# Side-chain replacements in a nanobody against a Rhodococcus Mce-associated membrane protein

The target is an Mce-associated membrane protein from an unclassified Rhodococcus.

Target sequence, possibly a single domain: MLYGKVRTAEDTDTSRSQAVTAARDLLPKVLSYDYNSLDASLTGATDALTGDFKSDFEQLVDSTVRPSAIERKIVTTTVVQDASVVNADQGRATVLAFINQSTTAADQQTPKIDGARLRIGLEKVDGQWLISSIDPV

Starting nanobody, numbered sequentially along the chain: QVQLVESGGGLVQPGGSLRLSCAASGFPFGFHIMNWYRQVPGQGLEWVTSIYSDGTAYYADSVKGRFTVSRDNPKSTVSLQMNSLKPEDTGVYYCMAELKFFPDIYHWGQGTQVTVSS

Modelled complex:
């Protein structure tokens, strides 16, 4: 009884740490892109995703991001300022992330800096934590 | 091809009600924050309300308690119920879609006219 409770708490702490690390590593890949290398940028992004979100994100990219990026020559670089776990179990986690994004475009005279607060869903797939949702909050 | 199409505008007497609708197509609607803006005659563009993907809504002080925004993600629609309309509510109402995590990507509708007059 007591031994099992200790193992469960340790497994949850491991999942919390892994989920935060995954969010910090994956969010820049998912939310950064360069119009000069869109195929490479977006392949790297979709490899970080799982579930229905992966296919929905691909549709979002193809319908909105790609046309705008090419037209306006957009480069966006995303940095995770802070991230903390909201909850986690052995296969799912929720992380709150604060990001900053620097955007340049052909119709902008100076780079634009934007901040966002995101709720990130993650799922563990074959031993790897992947992003299953991104929701602004 | 991304489209936002507003409908439901018209002429109404003060104190009346209208329900605006915005139909979205060509993009995965559920990721977007949906906004209503209005252009009042002789004035600039004014933010009216925003609704996040989870249904959380925010309102300008001038419309709180009178307007209610809602969305139907499976149907890719957002609606604005406008009650207790005043002449000051007259304007062209625009639907706008945005993403917080892809800045500088906005989609605007064509607008629908709302006229509140005797």
């Amino acid at each position: 009884m007591l031994y099992g409770k200790v193992r469960t708490a340790e497994d949850t702490d491991t999942s919390r740490s892994q989920a935060v690390t995954a969010a910090r590593d994956l969010l820049p890949k998912v939310l950064s892109y360069d119009y000069n290398s869109l195929d490479a940028s977006l392949t790297g992004a979709t490899d970080a995703l799982t579930g229905d979100f992966k296919s929905d994100f691909e549709q979002l990219v193809d319908s909105t991001v790609r046309p705008s990026a090419i037209e306006r020559k957009i480069v966006t670089t995303t940095v995770v300022q802070d991230a903390s776990v909201v909850n986690a179990d052995q296969g799912r986690a929720t992380v709150l992330a604060f990001i900053n994004q620097s955007t340049t475009a052909a119709d902008q005279q100076t780079p634009k800096i934007d901040g966002a607060r995101l709720r990130i869903g993650l799922e563990k797939v074959d031993g790897q934590w992947l992003i299953s949702s991104i929701d602004p909050v | 091809q991304v489209q936002l199409v507003e409908s439901g505008g018209g002429l109404v007497q003060p104190g009346g009600s209208l329900r605006l609708s915005c139909a979205a197509s060509g993009f995965p609607f559920g990721f977007h924050i949906m906004n209503w803006y209005r252009q009042v005659p002789g004035q600039g563009l004014e933010w009216v309300t925003s609704i996040y993907s989870d249904g959380t809504a925010y309102y300008a002080d001038s419309v709180k308690g009178r307007f209610t925004v809602s969305r139907d993600n499976p149907k890719s629609t957002v609606s604005l119920q406008m009650n207790s309309l005043k002449p000051e509510d007259t304007g062209v109402y625009y639907c706008m879609a945005e993403l917080k995590f892809f800045p500088d990507i906005y989609h605007w509708g064509q607008g629908t006219q709302v006229t509140v007059s005797s």

All structures and binding outcomes here are computer predictions, not measurements.

## Trial 1: p.Ile33Leu and p.Phe101Pro

Making p.Ile33Leu and p.Phe101Pro in the starting binder, the first baseline, is predicted to be harmful, and neither is kept. The variant has no reliable pose to inspect. In the baseline, binder Ile33 makes no lasting contact, while Phe101 in CDR3 lies against target Leu31, Leu118, Ile134 and Pro136 and forms a backbone hydrogen bond with target Gln101. Proline lacks both an aromatic ring and a backbone NH, so it may suit this site poorly.

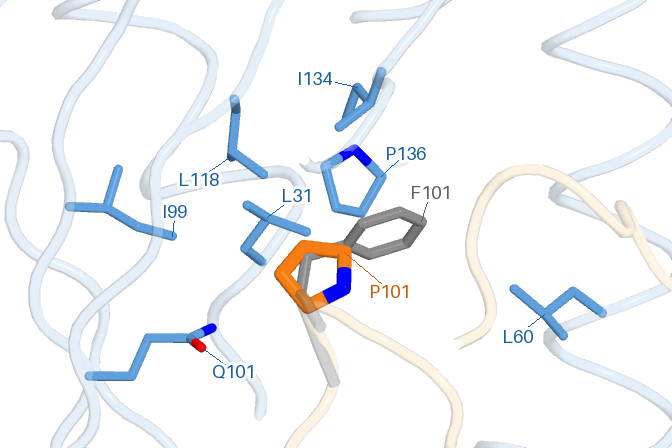
Binder p.Phe101Pro, with the old side chain gray and the new one orange, near target Leu31, Gln101 and Ile134 in blue. The close-ups each come from a single predicted structure, whose polar contacts are dashed; only those that persist from model to model count as bonds in the text.

## Trial 2: p.Ser53Thr and p.Ile105Val

Together, p.Ser53Thr and p.Ile105Val are predicted to be harmless but bring no gain, so the baseline stands. Binder Thr53 only grazes target Asp135. The shorter Val105 keeps target Thr64 but loses Val65 and Ser68, while binder Tyr52 gains target Val137, perhaps in compensation.

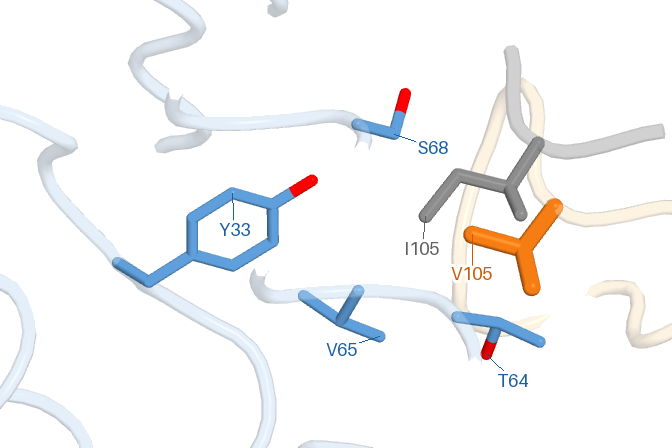
Binder p.Ile105Val beside target Thr64, Val65 and Ser68.

## Trial 3: p.Phe31Leu, p.His32Phe and p.Tyr52Arg

With p.Phe31Leu, p.His32Phe and p.Tyr52Arg, predicted affinity is higher, and all three enter the baseline. In CDR1, Leu31 retains target Phe53 and Asp56 but releases Leu60. Binder Phe32 now covers that leucine, which histidine scarcely reached. In CDR2, Arg52 hydrogen-bonds to the backbone of target Pro136 and touches Val137. Either loop could be responsible.

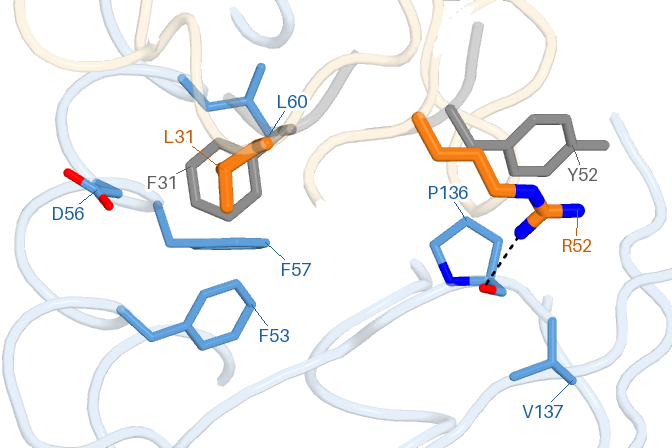
Binder p.Phe31Leu and p.Tyr52Arg with target Phe53, Asp56, Pro136 and Val137.

## Trial 4: p.Gly30Arg

Computed binding goes up with p.Gly30Arg, which is carried forward. Glycine makes no stable contact from this CDR1 position, whereas arginine forms salt bridges with target Asp52 and Asp56. Matching a positive charge to this acidic patch probably explains the gain.

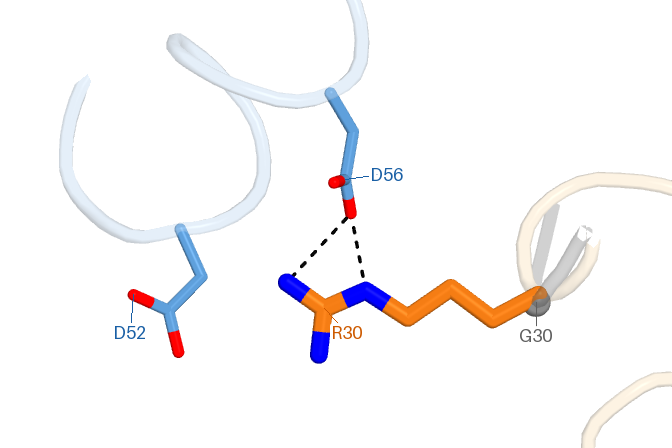
Binder p.Gly30Arg near target Asp52 and Asp56.

## Trial 5: p.Pro28Tyr

The predicted effect of p.Pro28Tyr is strongly negative, so proline stays. Binder Pro28 rests against target Asp56, Gln59 and Leu60. Tyrosine instead meets target Phe53 and Asp56 in a shifted pose, and binder Arg30 trades its salt bridge with target Asp56 for one with Asp135. The compact, rigid proline may hold CDR1 in register with the helix.

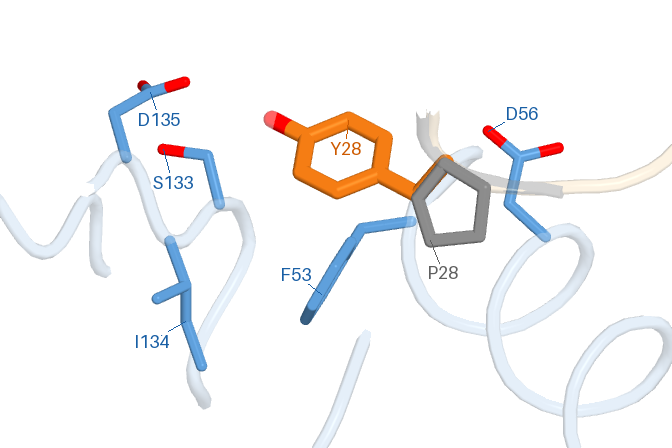
Binder p.Pro28Tyr near target Phe53, Asp56 and Asp135, with the old binder laid onto the new pose.

## Trial 6: p.Lys100Leu

Predicted affinity is lower with p.Lys100Leu, and the baseline is unchanged. Both side chains touch target Pro136, but binder Ile33 loses that residue and Arg30 loses its packing against target Asp56. Removing a positive charge near target Asp135 may matter, although the local contacts do not establish a cause.

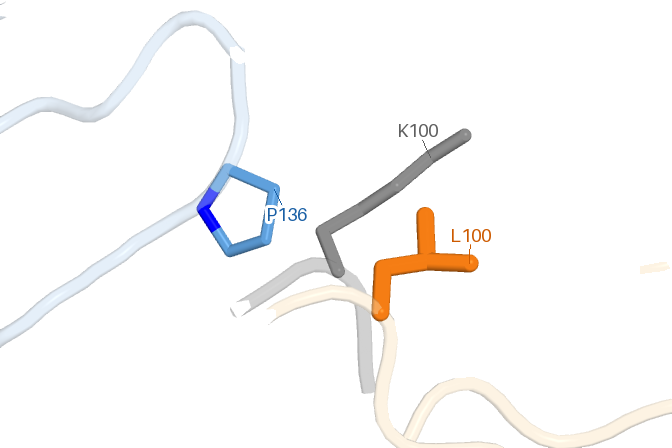
Binder p.Lys100Leu beside target Pro136.

## Trial 7: p.Phe27Arg and p.Phe32Val

The modelled interface deteriorates sharply with p.Phe27Arg and p.Phe32Val, and both are discarded. Binder position 27 only brushes target Gln59 and Ser63 with either side chain. Val32, however, loses the contact that phenylalanine makes with target Leu60. Valine may be too short, though the arginine could also disturb CDR1.

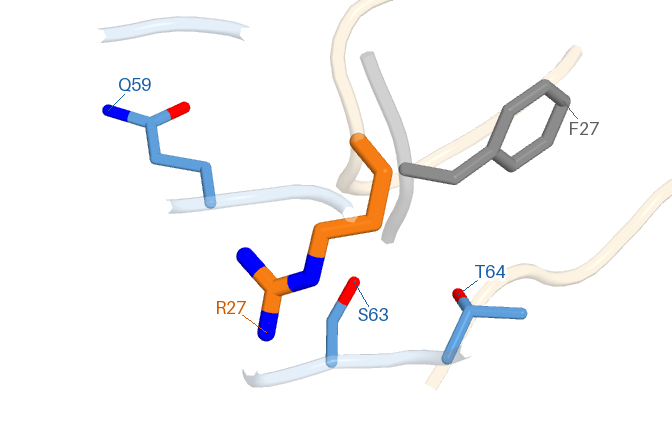
Binder p.Phe27Arg near target Gln59, Ser63 and Thr64.

## Trial 8: p.Arg52Tyr and p.Leu99Val

The pair p.Arg52Tyr and p.Leu99Val is predicted to be helpful and joins the baseline. The restored Tyr52 lies against target Pro136, giving up arginine's hydrogen bonds to the target backbone. Val99 keeps target Leu60, which binder Phe101 now also reaches, and binder Phe32 gains target Thr64. The smaller valine may let neighbouring rings settle, but its contribution is not isolated.

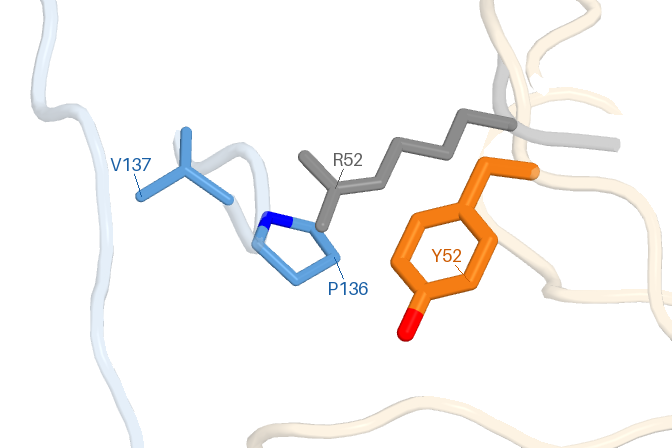
Binder p.Arg52Tyr beside target Pro136 and Val137.

## Trial 9: p.Phe32Tyr and p.Asp104Glu

Computed binding holds level with p.Phe32Tyr and p.Asp104Glu, and neither is adopted. Binder Tyr32 keeps target Leu60 but loses Thr64. In CDR3, Glu104 preserves the salt bridges to target Arg72 and Lys112, though it loses a backbone hydrogen bond and approaches the like-charged target Asp114. Conserving the ring and the acid plausibly preserves what matters.

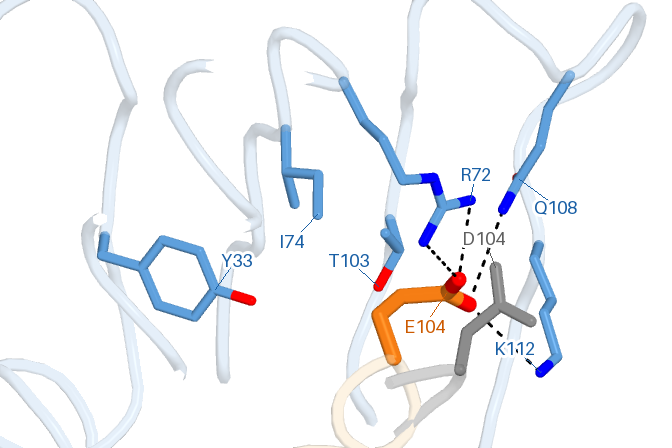
Binder p.Asp104Glu among target Arg72, Gln108 and Lys112.

## Trial 10: p.Gly26Ala, p.Pro103Tyr and p.Ile105Arg

Combining p.Gly26Ala, p.Pro103Tyr and p.Ile105Arg makes predicted affinity much lower, so the baseline stands. Binder Ala26 has no persistent contact. Tyr103 leaves proline's partners, target Gln101 and Asp114, for Arg72, Ile74, Thr103 and Gln108. Arg105 loses isoleucine's hold on target Thr64, Ser68 and Ile74. Two larger residues may rearrange CDR3 at a cost that tyrosine's new contacts cannot repay.

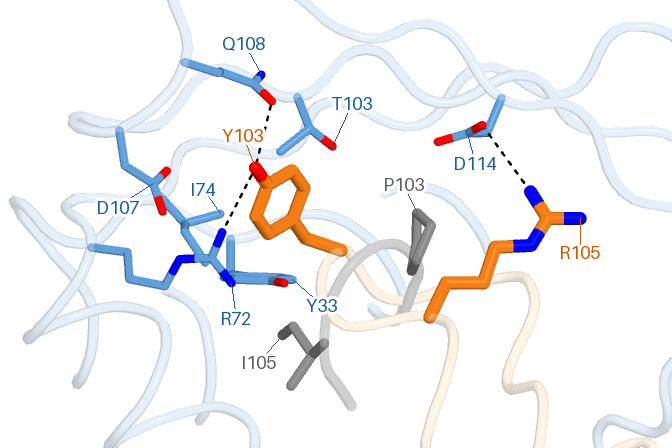
Binder p.Pro103Tyr and p.Ile105Arg with target Arg72, Ile74, Gln108 and Asp114.

## Trial 11: p.Ile105His

The replacement p.Ile105His is predicted to be harmless, with no advantage, so isoleucine remains. Histidine hydrogen-bonds to target Tyr33 and the Thr64 backbone, and exchanges Ile74 for Val65 and Ala69. The new bonds may only offset the cost of taking a polar ring out of water.

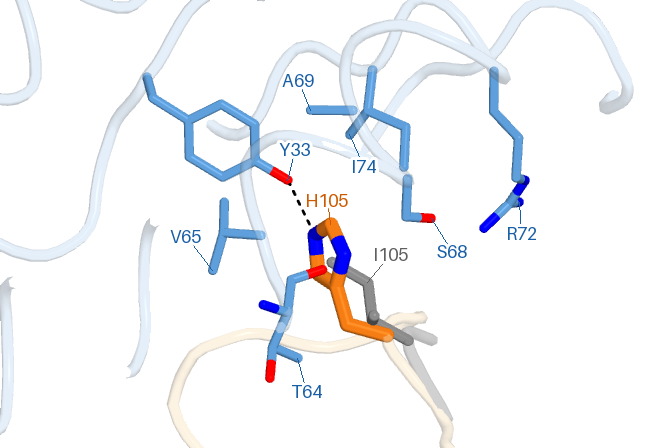
Binder p.Ile105His beside target Tyr33, Thr64, Val65 and Ala69.

## Trial 12: p.Gly26Pro

With p.Gly26Pro, computed binding goes down, and glycine is retained. Its faint contacts with target Gln59 and Ser63 disappear, and binder Phe32 and His107 lose interactions with target Thr64. Proline restricts the backbone and may shift the loop from this peripheral position.

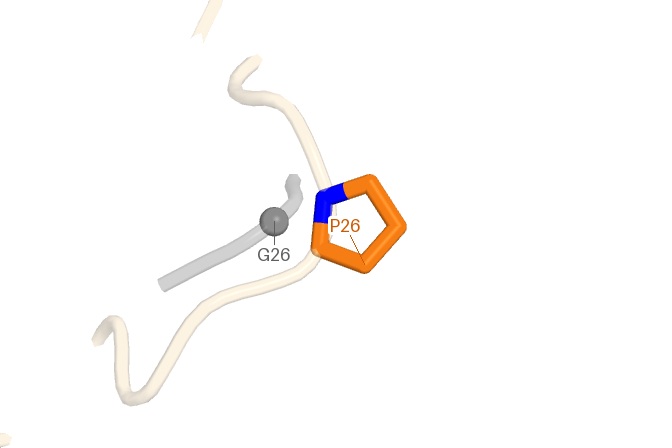
Binder p.Gly26Pro, with no target residue near enough to draw.

## Trial 13: p.Arg30Lys, p.Val99His and p.Ile105Val

The set p.Arg30Lys, p.Val99His and p.Ile105Val is predicted to be very harmful and is dropped. Binder Lys30 preserves the salt bridge to target Asp56, while Val105 keeps only target Thr64. His99 still touches target Leu60, but binder Phe101 no longer does. Since Val105 is tolerated in trial 2, the bulkier, more polar His99 is a reasonable but unproven suspect.

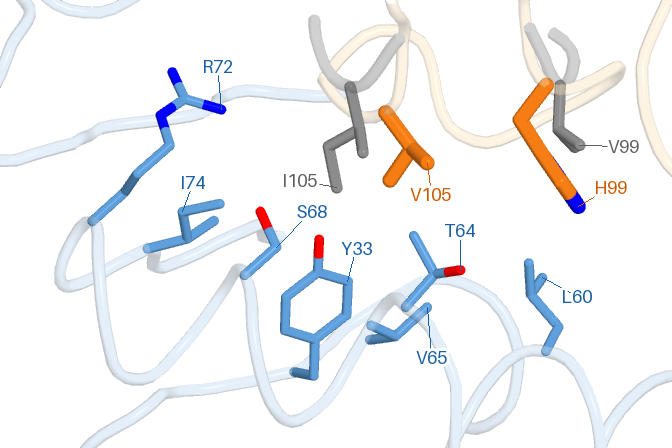
Binder p.Ile105Val and p.Val99His with target Leu60, Thr64, Ser68 and Ile74.

## Trial 14: p.Phe32Tyr and p.Phe101Ile

For p.Phe32Tyr with p.Phe101Ile, the predicted effect is strongly negative, and both phenylalanines stay. Binder Tyr32 again loses target Thr64. Ile101 keeps target Leu31, Leu118 and the hydrogen bond to Gln101, but misses Leu60 and Ile134. The tolerance of Tyr32 in trial 9 suggests that the difficulty is isoleucine's failure to span this hydrophobic surface.

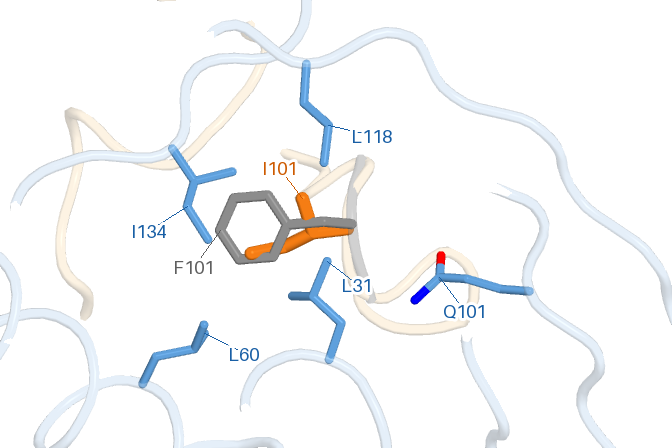
Binder p.Phe101Ile among target Leu31, Leu60, Leu118 and Ile134.

## Trial 15: p.Gly26Leu, p.Lys100Met and p.Asp104Phe

Computed binding goes down steeply with p.Gly26Leu, p.Lys100Met and p.Asp104Phe, so none is kept. Binder Leu26 finds no steady partner, and Met100 still touches target Pro136. Phe104 lies against target Arg72 and Lys112 but forfeits the salt bridges to them and the hydrogen bond to Gln108. Losing the acid probably matters, although positions 26 and 100 are each sensitive when changed alone.

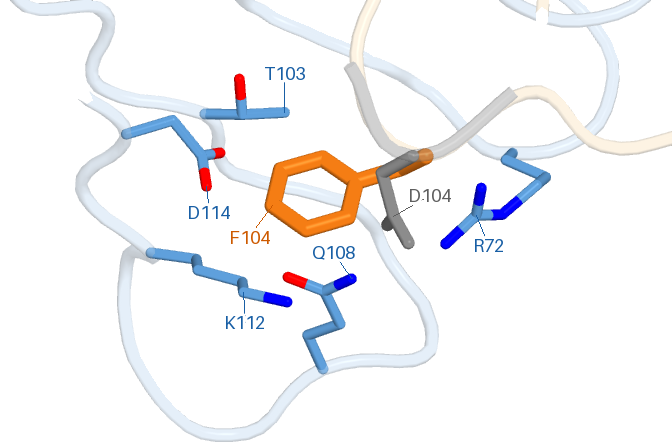
Binder p.Asp104Phe near target Arg72, Gln108 and Lys112.

## Trial 16: p.Val99Lys

Predicted affinity is far lower with p.Val99Lys, and valine stays. Lysine still reaches target Leu60, but binder Phe32 loses target Thr64 and binder Lys100 loses target Pro136. A long, charged side chain probably fits poorly in this nonpolar setting and displaces its neighbours.

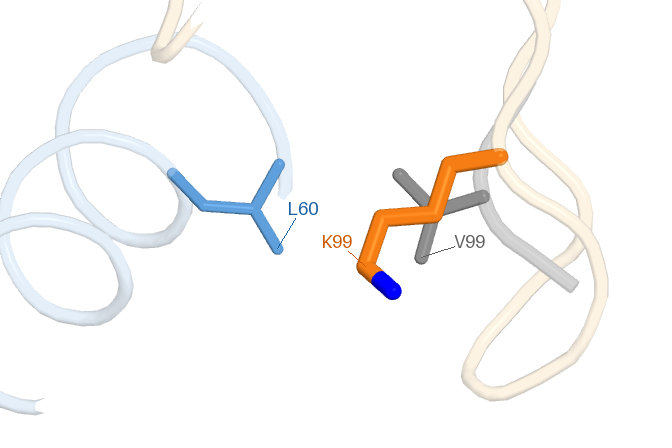
Binder p.Val99Lys beside target Leu60.

## Trial 17: p.Pro103Met

The modelled interface improves with p.Pro103Met, which enters the baseline. Methionine keeps proline's contacts with target Gln101 and Asp114 and adds a backbone hydrogen bond to Gln101. Binder Lys100 gains a salt bridge to target Asp135, and binder Phe101 exchanges target Leu118 for Phe53 and Phe57. Removing the proline ring frees a backbone NH and may let CDR3 seat more closely.

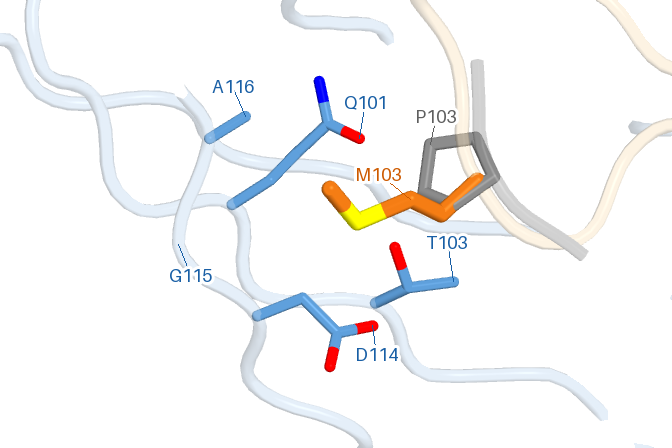
Binder p.Pro103Met beside target Gln101 and Asp114.

## Trial 18: p.Arg30Gly, p.Phe32His and p.Met103Pro

The reversions p.Arg30Gly, p.Phe32His and p.Met103Pro leave predicted affinity about the same, and the baseline stands. Binder Arg30 has no stable contact in this baseline, so glycine may cost little. His32 loses target Thr64 and only skims Leu60, while Pro103 loses the hydrogen bond to target Gln101. The contacts do not explain why these losses are tolerated.

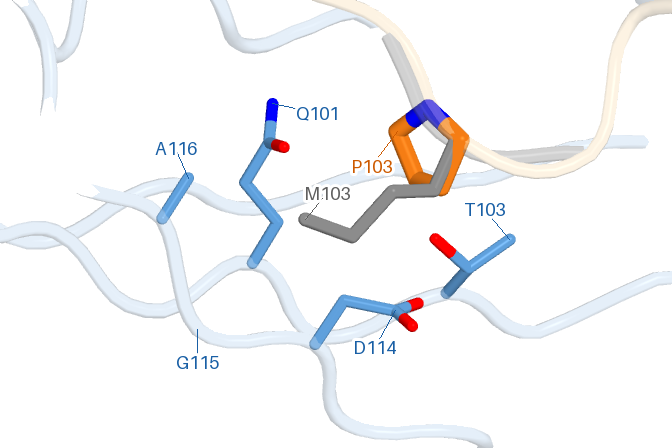
Binder p.Met103Pro near target Gln101, Thr103 and Asp114.

## The resulting design

The best design is the baseline from trial 17, with much higher predicted affinity than the start. It carries p.Gly30Arg, p.Phe31Leu, p.His32Phe, p.Leu99Val and p.Pro103Met, and its interface is modelled with confidence.

Final nanobody: QVQLVESGGGLVQPGGSLRLSCAASGFPFRLFIMNWYRQVPGQGLEWVTSIYSDGTAYYADSVKGRFTVSRDNPKSTVSLQMNSLKPEDTGVYYCMAEVKFFMDIYHWGQGTQVTVSS

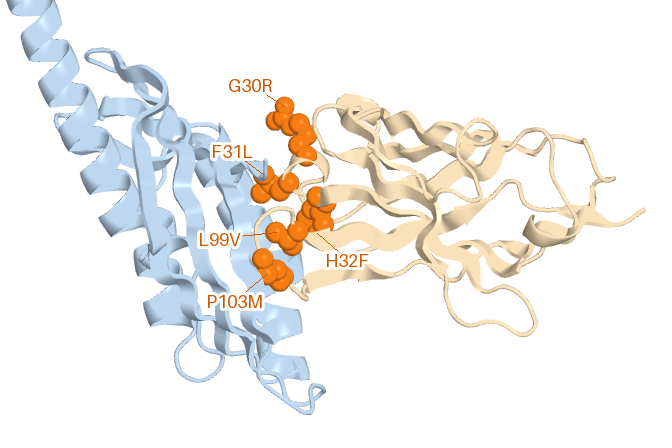
The final complex, with the target pale blue, the binder pale orange and side chains that differ from the start as orange spheres.

## What this target wants from a binder

The predictions favor nonpolar coverage of target Leu31, Phe53, Phe57 and Leu60. Binder Phe101 and Phe102 supply it from CDR3, although Phe102 is never varied. Around them, the favored design has a compact hydrophobic residue at 99, proline at 28, leucine at 31 and a ring at 32.

At the polar edge, the predictions favor an acid at binder 104, facing target Arg72 and Lys112, and lysine at 100, near target Asp135. Binder Arg30 and Met103 each raise computed binding when introduced, but their value appears to depend on the surrounding sequence. Position 105 accepts isoleucine, histidine and apparently valine.

Single replacements in the binder argue against proline at 26, tyrosine at 28, lysine at 99 and leucine at 100. Combined replacements suggest, less directly, that predicted binding also suffers when the ring at 32 or 101, or the charge at 104, is removed.